Swapping residues in a minibinder against a Gemmiger helix-turn-helix regulator

The surface covered by the binder ran from a hydrophobic patch, formed by several helices and a short loop, across a proline-rich linker to the C-terminal helix. It belonged to a helix-turn-helix transcriptional regulator from Gemmiger, possibly one domain of a larger protein. Every structure and outcome described here was predicted by computation, and none was measured.

Target sequence: MTKELGQRIRAERTARKMTQEELAERADLHPTYIGQVERGEKSLTIASLEKIVEGLGISFSDLFENLQPPTKPASYAMKCYNIVNSYPEKTQKQFYDVLCAAEKLAK

Starting binder, 71 residues: SLSEEEEEEFLRKFVRAYEEGRIPGFNLADVVAMYFFEFDDGVIVVAYDANGRVFYVELPKEDEEEAAASQ

Predicted starting complex, target first:
């Protein structure tokens, strides 16, 4: 994950024909740090990532759209929330009661 | 380098943020993929919907910061 993000940053930087030194200057970061981040050798802070994307002239959305993300589908917890949340509050309580009964059976 | 347990914790934080209205325009029912990016000072949870839109939330790592951020 950190390595994938670093590879994306390097790709965006090289596509804009920037050196690591130029990106570091624009981002107000050290060039050594940029190199370490791109190689996945150093973890980022969110604050540093904000500086890097600003220096590249892109947004977080741009960066994330172009990532090769790991494959992880939405959890069943999230799917259950969505189903329940689509109903009025009284119906939501009925779903909760069913889940509690099902929990007892799953034991 | 998040564990599965840590990812589940941040998923709960993401759901809480959604319930609080912190992800404008996002409909959780449309999610087709979610990813977790670990940083030294927090986690960014990224969600992709069926229409190809991307949404994200910045979440703190520590329980104290989580409680403060949720208020």
């Amino acid at each position: 994950m950190t390595k994938e993000l670093g590879q994306r940053i390097r790709a965006e930087r090289t596509a804009r024909k920037m050196t690591q030194e130029e990106l570091a200057e624009r981002a107000d970061l050290h060039p050594t740090y940029i190199g370490q981040v791109e190689r996945g050798e150093k973890s980022l802070t969110i604050a540093s990532l904000e500086k890097i994307v600003e220096g590249l002239g892109i947004s977080f959305s741009d960066l994330f759209e172009n990532l090769q993300p790991p494959t992880k589908p939405a959890s069943y917890a999230m799917k259950c929330y969505n189903i329940v949340n689509s109903y009025p509050e009284k119906t939501q309580k009925q779903f909760y009661d069913v889940l509690c009964a099902a929990e007892k059976l799953a034991k | 380098s998040l564990s599965e347990e840590e990812e589940e914790e941040f998923l709960r934080k993401f759901v809480r943020a959604y319930e609080e209205g912190r992800i404008p325009g996002f409909n959780l029912a449309d999610v087709v993929a979610m990813y977790f990016f670990e940083f030294d000072d927090g986690v960014i949870v990224v969600a992709y919907d069926a229409n190809g839109r991307v949404f994200y939330v910045e979440l703190p790592k520590e329980d104290e910061e989580e409680a403060a951020a949720s208020q």

The binder laid a three-stranded sheet over the patch, with its Phe37, Phe39, Ile44, Val46 and Tyr56 against nonpolar target side chains. Its first helix and the following loop met the target's C-terminal helix. Each round applied one or two swaps to the parent, meaning the best design so far, and was compared with it. All swapped residues were the binder's.

Round 1 changed Ile44 to Arg and Gly52 to Ala, and computed binding went down sharply. Ile44, on the second strand, had rested against the target's Ile46 and Phe64, while Gly52, on the third, had no stable contact. The variant could not be placed reliably on the target. Burying a charge in that nonpolar patch was a plausible cause, though losing the glycine might also have strained the fold.

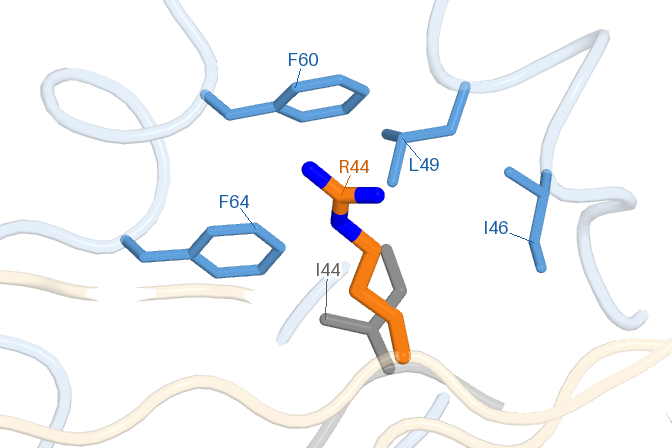
Ile44 to Arg beside the target's Ile46, Leu49, Phe60 and Phe64, with the old side chain in gray, the new one in orange and target residues in blue. In every panel, a dashed line is a polar contact in that particular model; the text goes by what most predictions agree on, which may be fewer bonds.

Round 2 swapped Leu28 to Ser, leaving computed binding about level. This loop leucine had lain against the target's Met78 and Tyr81 and made a backbone hydrogen bond to Asn82. Serine only grazed Asn82, so those contacts appeared dispensable. The parent was kept.

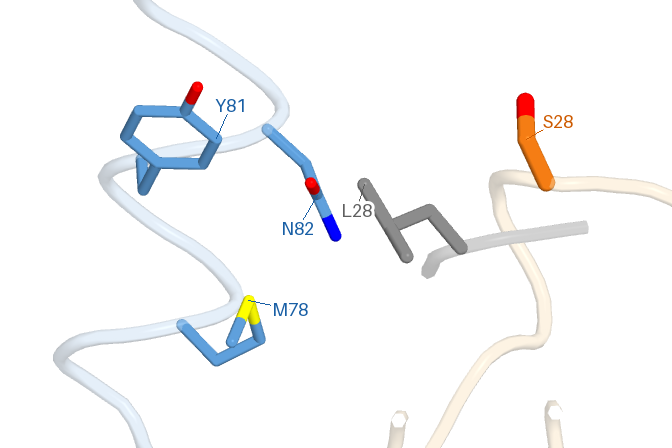
Leu28 to Ser near the target's Met78, Tyr81 and Asn82.

With Leu28 to Phe and Val54 to Lys in round 3, computed binding went down. No dependable pose emerged. Val54, on the third strand, had sat against the target's Ser61 and Glu65, but a lysine near that glutamate brought no evident reward. Either its length or the bulkier ring at position 28 could have been responsible.

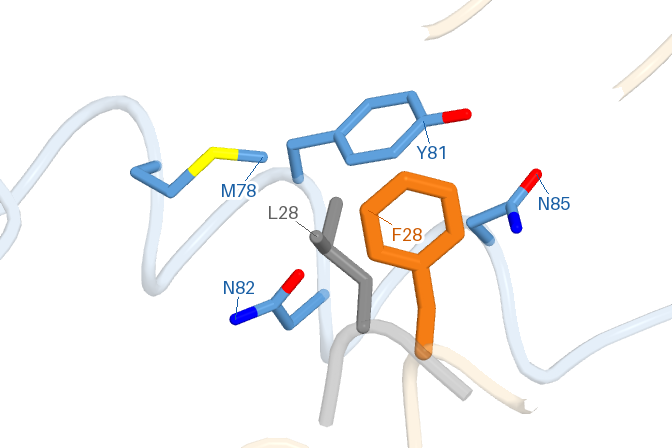
Leu28 to Phe with the target's Met78, Tyr81, Asn82 and Asn85.

Round 4 paired Tyr35 to Gly with Asp40 to Glu, and computed binding hardly moved. Tyr35, on the first strand, had covered the target's Pro69 and Pro70 and hydrogen-bonded to the Pro70 backbone, whereas glycine just brushed Pro70. In the next loop, Glu40 traded the hydrogen bond to the target's Ser43 for packing against Ser43 and Thr45, while preserving the backbone pairing with Leu44. That pairing may have mattered more than the side chain. Neither swap was kept.

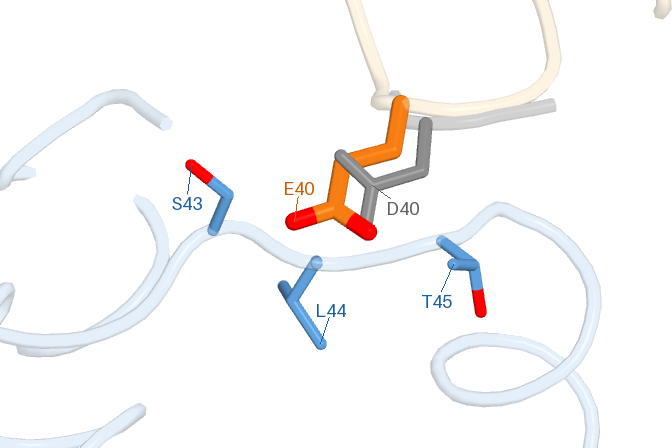
Asp40 to Glu alongside the target's Ser43, Leu44 and Thr45.

Round 5 tried Tyr35 to Glu and Asp41 to Glu, and computed binding went down steeply. The model found no convincing pose. Loop residue Asp41 had nestled against the target's Thr45 and Ile46 and hydrogen-bonded to the Ile46 backbone, a geometry that a longer side chain could spoil. Since Tyr35 had seemed expendable, suspicion fell on position 41, although a new charge beside the target's prolines might also have hurt.

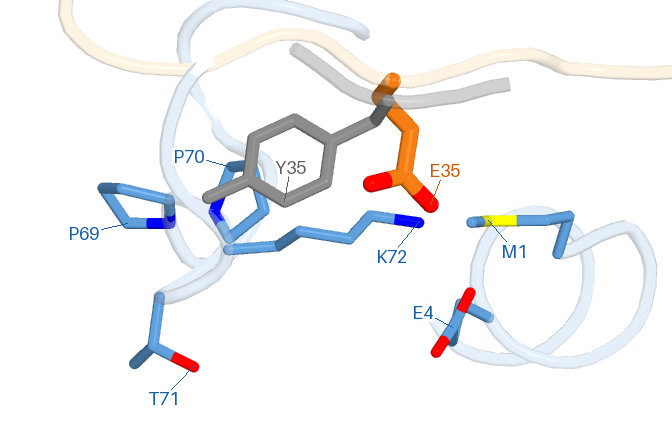
Tyr35 to Glu near the target's Met1, Glu4, Pro69, Pro70, Thr71 and Lys72.

In round 6, Gly42 to Trp and Tyr56 to Ile sent computed binding far down. Gly42, at the start of the second strand, had only skimmed the target's Ile46, and Tyr56, on the third, had leaned on its Phe60 and Phe64. The new complex was too uncertain to read. Tryptophan may have crowded the turn, or isoleucine may have covered the phenylalanines poorly.

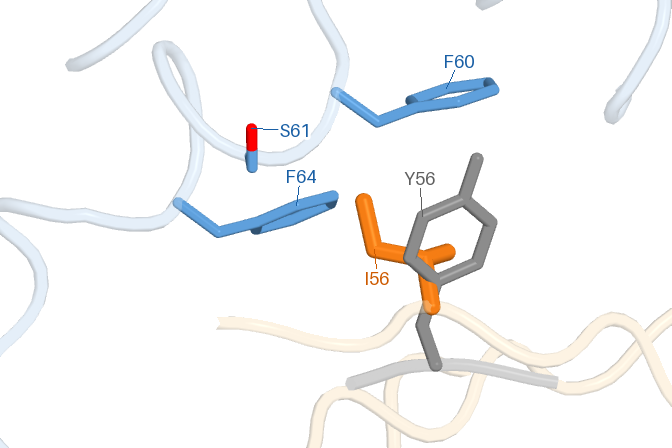
Tyr56 to Ile opposite the target's Phe60, Ser61 and Phe64.

Round 7 made Glu9 to Ala and Leu11 to Lys in the first helix, and computed binding went up. Position 9 had no lasting contact before or after. Leu11 had touched the target's Met78, but in a shifted pose Lys11 hydrogen-bonded to the backbone of Asn85. The binder's Leu28 and Met34 also left Met78, while its Tyr48 gained packing against the target's Phe64. Lysine looked the likelier contributor, though the swaps were not separated. Both entered the new parent.

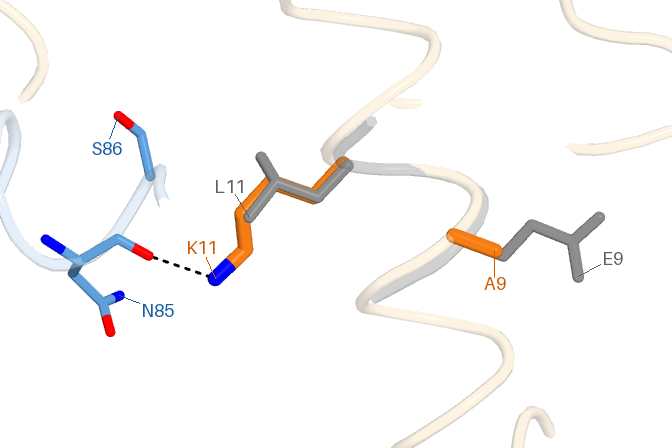
Leu11 to Lys and Glu9 to Ala, with the old binder laid onto the new pose and the target's Asn85 and Ser86 drawn.

Round 8 introduced Glu8 to Gln and Glu58 to Lys, with essentially no change in computed binding. Helix position 8 stayed out of steady contact. On the third strand, Glu58 had sat close to the like-charged Glu50 of the target. Lysine formed a salt bridge there and lay against Ile46 and Phe60. These attractive contacts did not explain the flat result, and the parent stood.

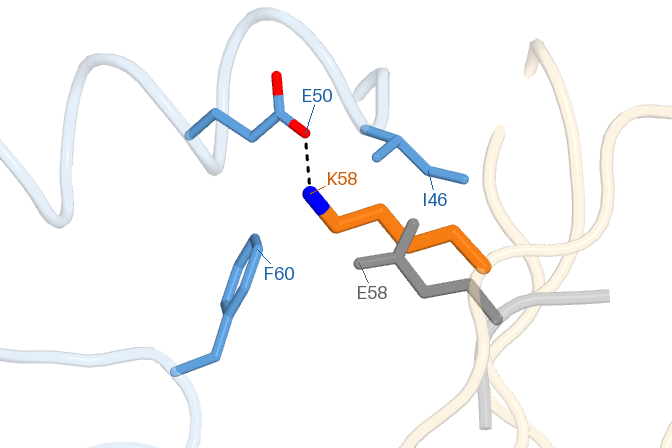
Glu58 to Lys with the target's Ile46, Glu50 and Phe60.

Round 9 combined Lys11 to Leu with Val15 to Leu, and computed binding went down. The pose moved, and Leu11 packed against the target's Tyr81 in place of the lysine's bond to Asn85. Helix position 15, without a stable partner in the parent, now grazed Tyr81. The binder's Leu28 and Met34 regained nonpolar contacts too, suggesting that more packing on this face of the target helix was not enough.

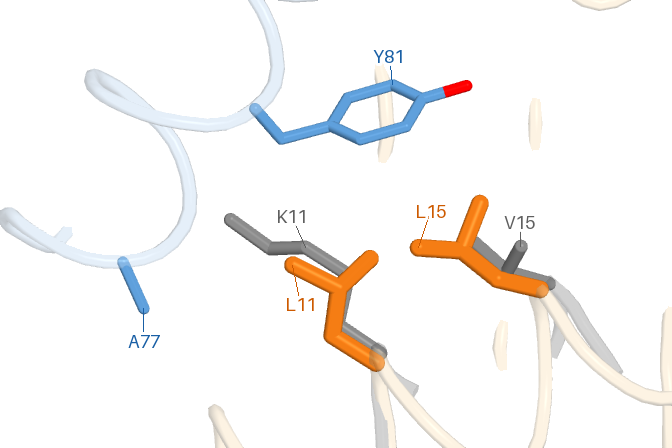
Lys11 to Leu and Val15 to Leu, with the old binder laid onto the new pose near the target's Ala77 and Tyr81.

Round 10 changed only Glu19 to Arg, and computed binding went up. The glutamate, on the first helix, had made no consistent contact. Arginine hydrogen-bonded to the target's Ser86 and Tyr87 and lay against the tyrosine, presumably helped by its reach and its flat, donor-rich tip. The binder's Ala29 also gained a backbone hydrogen bond to the target's Asn82, and its Ala33 met Pro69 in the linker. This became the parent.

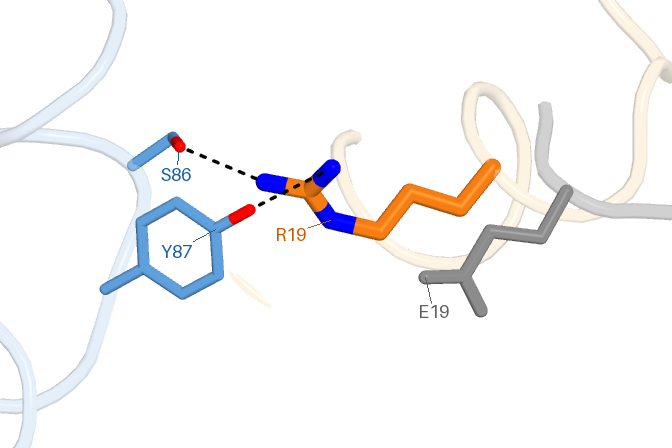
Glu19 to Arg beside the target's Ser86 and Tyr87.

After Lys11 to Leu and Ala29 to Asn in round 11, computed binding went down a long way. Loop residue Ala29 had fitted against the target's Lys79 and Ile83 while bonding to Asn82. In the altered pose, asparagine merely brushed Tyr81 and Asn85, and Leu11 had no steady partner. The binder's Arg19 lost its bond to Ser86 and its packing on Tyr87, and its Asp30 lost a salt bridge to Lys79. Asparagine may have been too large, but the lysine was removed at the same time.

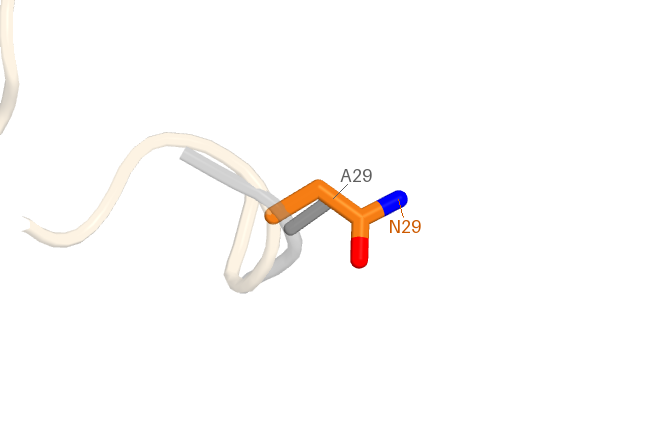
Ala29 to Asn, with the old binder laid onto the new pose and no target residue close enough to draw.

Round 12 tested Ala29 to Ser and Asp41 to Ser, and computed binding went down heavily. No trustworthy pose remained. Serine put a polar group where alanine had met the target's Ile83, and removed the carboxylate that had engaged the backbone of its Ile46. Both positions had now fared badly with different replacements, though always in pairs.

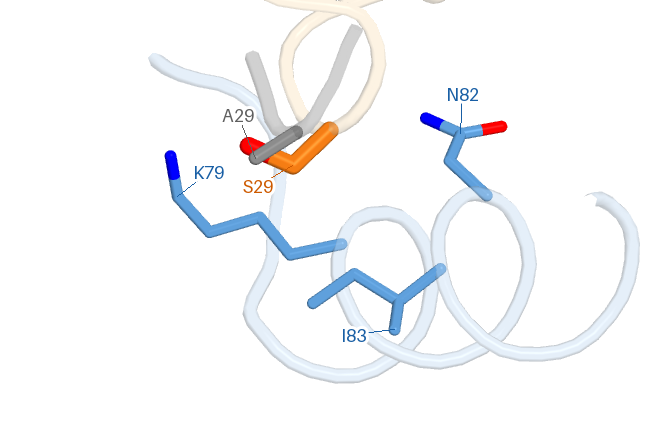
Ala29 to Ser near the target's Lys79, Asn82 and Ile83.

Phe39 to Met and Glu58 to Arg came together in round 13, and computed binding went far down. The binder's placement became uncertain. Phe39, on the first strand, had filled a site lined by the target's Leu5, Leu44, Thr45, Ile46 and Leu49. A positive charge at position 58 had been tolerated earlier, so replacing the rigid ring with flexible methionine seemed the likelier cause.

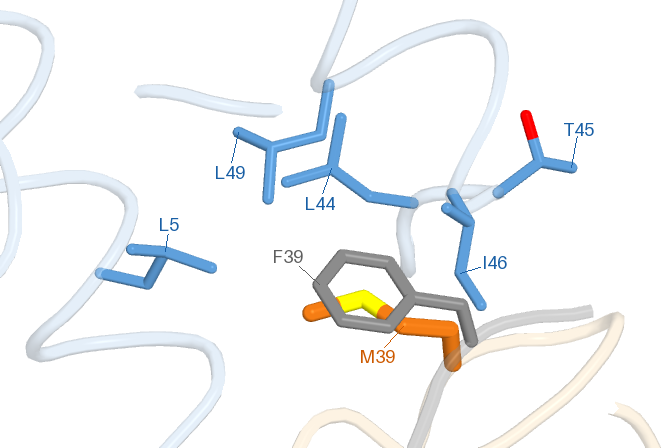
Phe39 to Met among the target's Leu5, Leu44, Thr45, Ile46 and Leu49.

Round 14 swapped Val46 to Thr alone, and computed binding went down. Like valine, this second-strand threonine touched the target's Phe64. However, the binder's Tyr56 lost Phe64 and its Ala33 and Tyr35 lost Pro69, although its Val32 gained Pro73 and Ala74. With shape nearly conserved, the hydroxyl was probably unwelcome in these nonpolar surroundings.

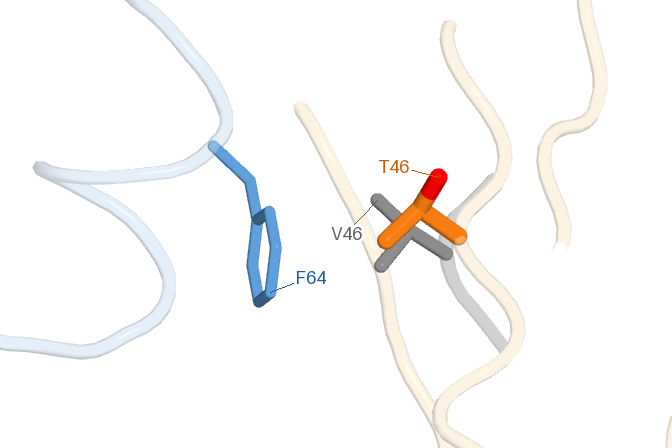
Val46 to Thr against the target's Phe64.

In round 15, Asp30 to Pro took computed binding down. The loop gave up its salt bridge to the target's Lys79, and proline rested on Tyr81 instead. The binder's Ala29 lost its bond to Asn82, and its Arg19 lost the Ser86 bond and Tyr87 packing. Both the missing charge and a stiffer backbone could have contributed.

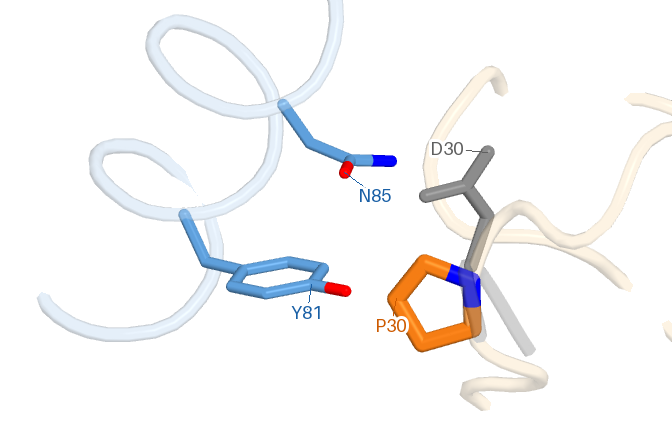
Asp30 to Pro, with the old binder laid onto the new pose beside the target's Tyr81 and Asn85.

Round 16 changed Ala50 to Glu, and computed binding went up strongly. In the loop between the second and third strands, alanine had simply touched the target's Pro73. Glutamate retained that contact, hydrogen-bonded to the Ala74 backbone and formed a salt bridge with Lys79, while the binder's Val32 settled against Ala74. A carboxylate able to satisfy both a backbone amide and a lysine probably explained the gain. It was carried into the new parent.

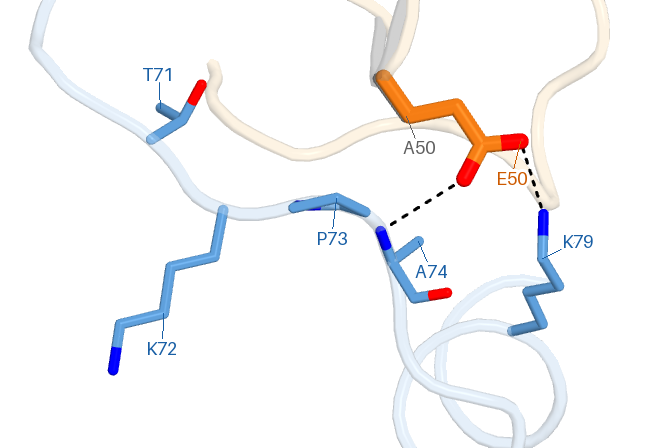
Ala50 to Glu with the target's Thr71, Lys72, Pro73, Ala74 and Lys79.

Round 17 applied Phe26 to Leu and Tyr48 to Trp, and computed binding went down sharply. Loop position 26 had no steady contact in either form. Tyr48, on the second strand, had hydrogen-bonded to the backbone of the target's Phe64 and packed against Phe64, Gln68 and Pro69. Tryptophan bonded to the Leu67 backbone instead and spread across Met1 and Leu67 through Pro70. The pose shifted, and the binder's Arg19 lost its bonds to Ser86 and Tyr87. The larger ring may have displaced the binder, or Leu26 may have altered its core.

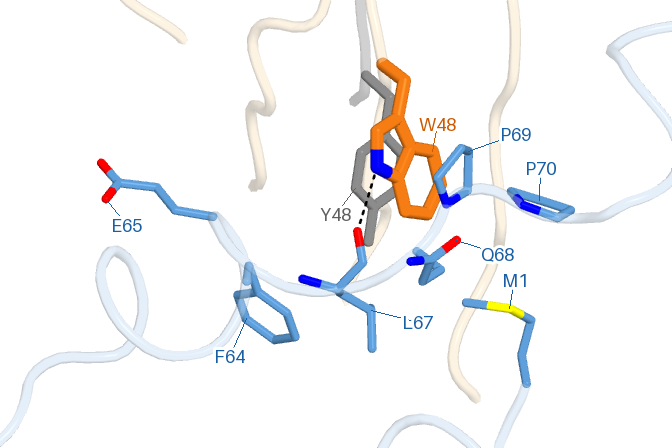
Tyr48 to Trp near the target's Met1, Phe64, Glu65, Leu67, Gln68, Pro69 and Pro70.

The best design overall came from round 16 and carried Glu9 to Ala, Leu11 to Lys, Glu19 to Arg and Ala50 to Glu. Its computed binding was far above that of the start, and its interface was predicted with confidence.

Final binder: SLSEEEEEAFKRKFVRAYREGRIPGFNLADVVAMYFFEFDDGVIVVAYDENGRVFYVELPKEDEEEAAASQ

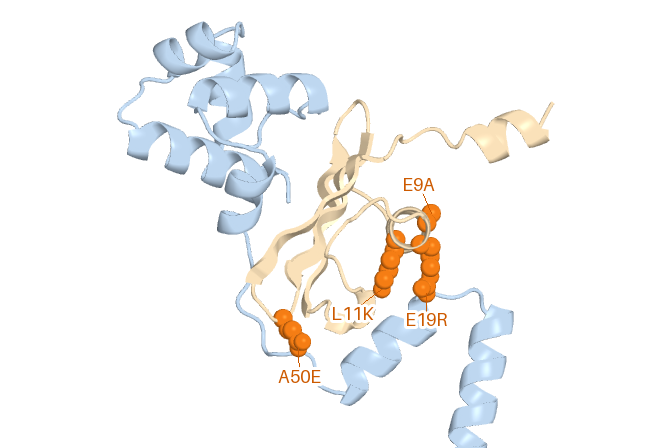
The whole final complex, with the target in pale blue, the binder in pale orange and side chains that differ from the start as orange spheres.

The predictions favored a nonpolar sheet over the target's Leu5, Ile46, Phe60 and Phe64, supplied by the binder's Phe37, Phe39, Ile44, Val46 and Tyr56, with Asp41 and Tyr48 bonding to nearby target backbone. The clearest gains were polar anchors beyond that patch: binder Glu50 for the target's Ala74 and Lys79, and binder Arg19 for its Ser86 and Tyr87. The binder's loop did best with a small Ala29 and an acidic Asp30. Its Lys11 accompanied the better designs, though it held no steady contact in the final model. The predictions argued against polar groups within the patch, proline at position 30 and, less certainly because the swaps were paired, replacing Phe39 or Asp41, enlarging Tyr48, or seeking extra packing on the target's Met78 and Tyr81.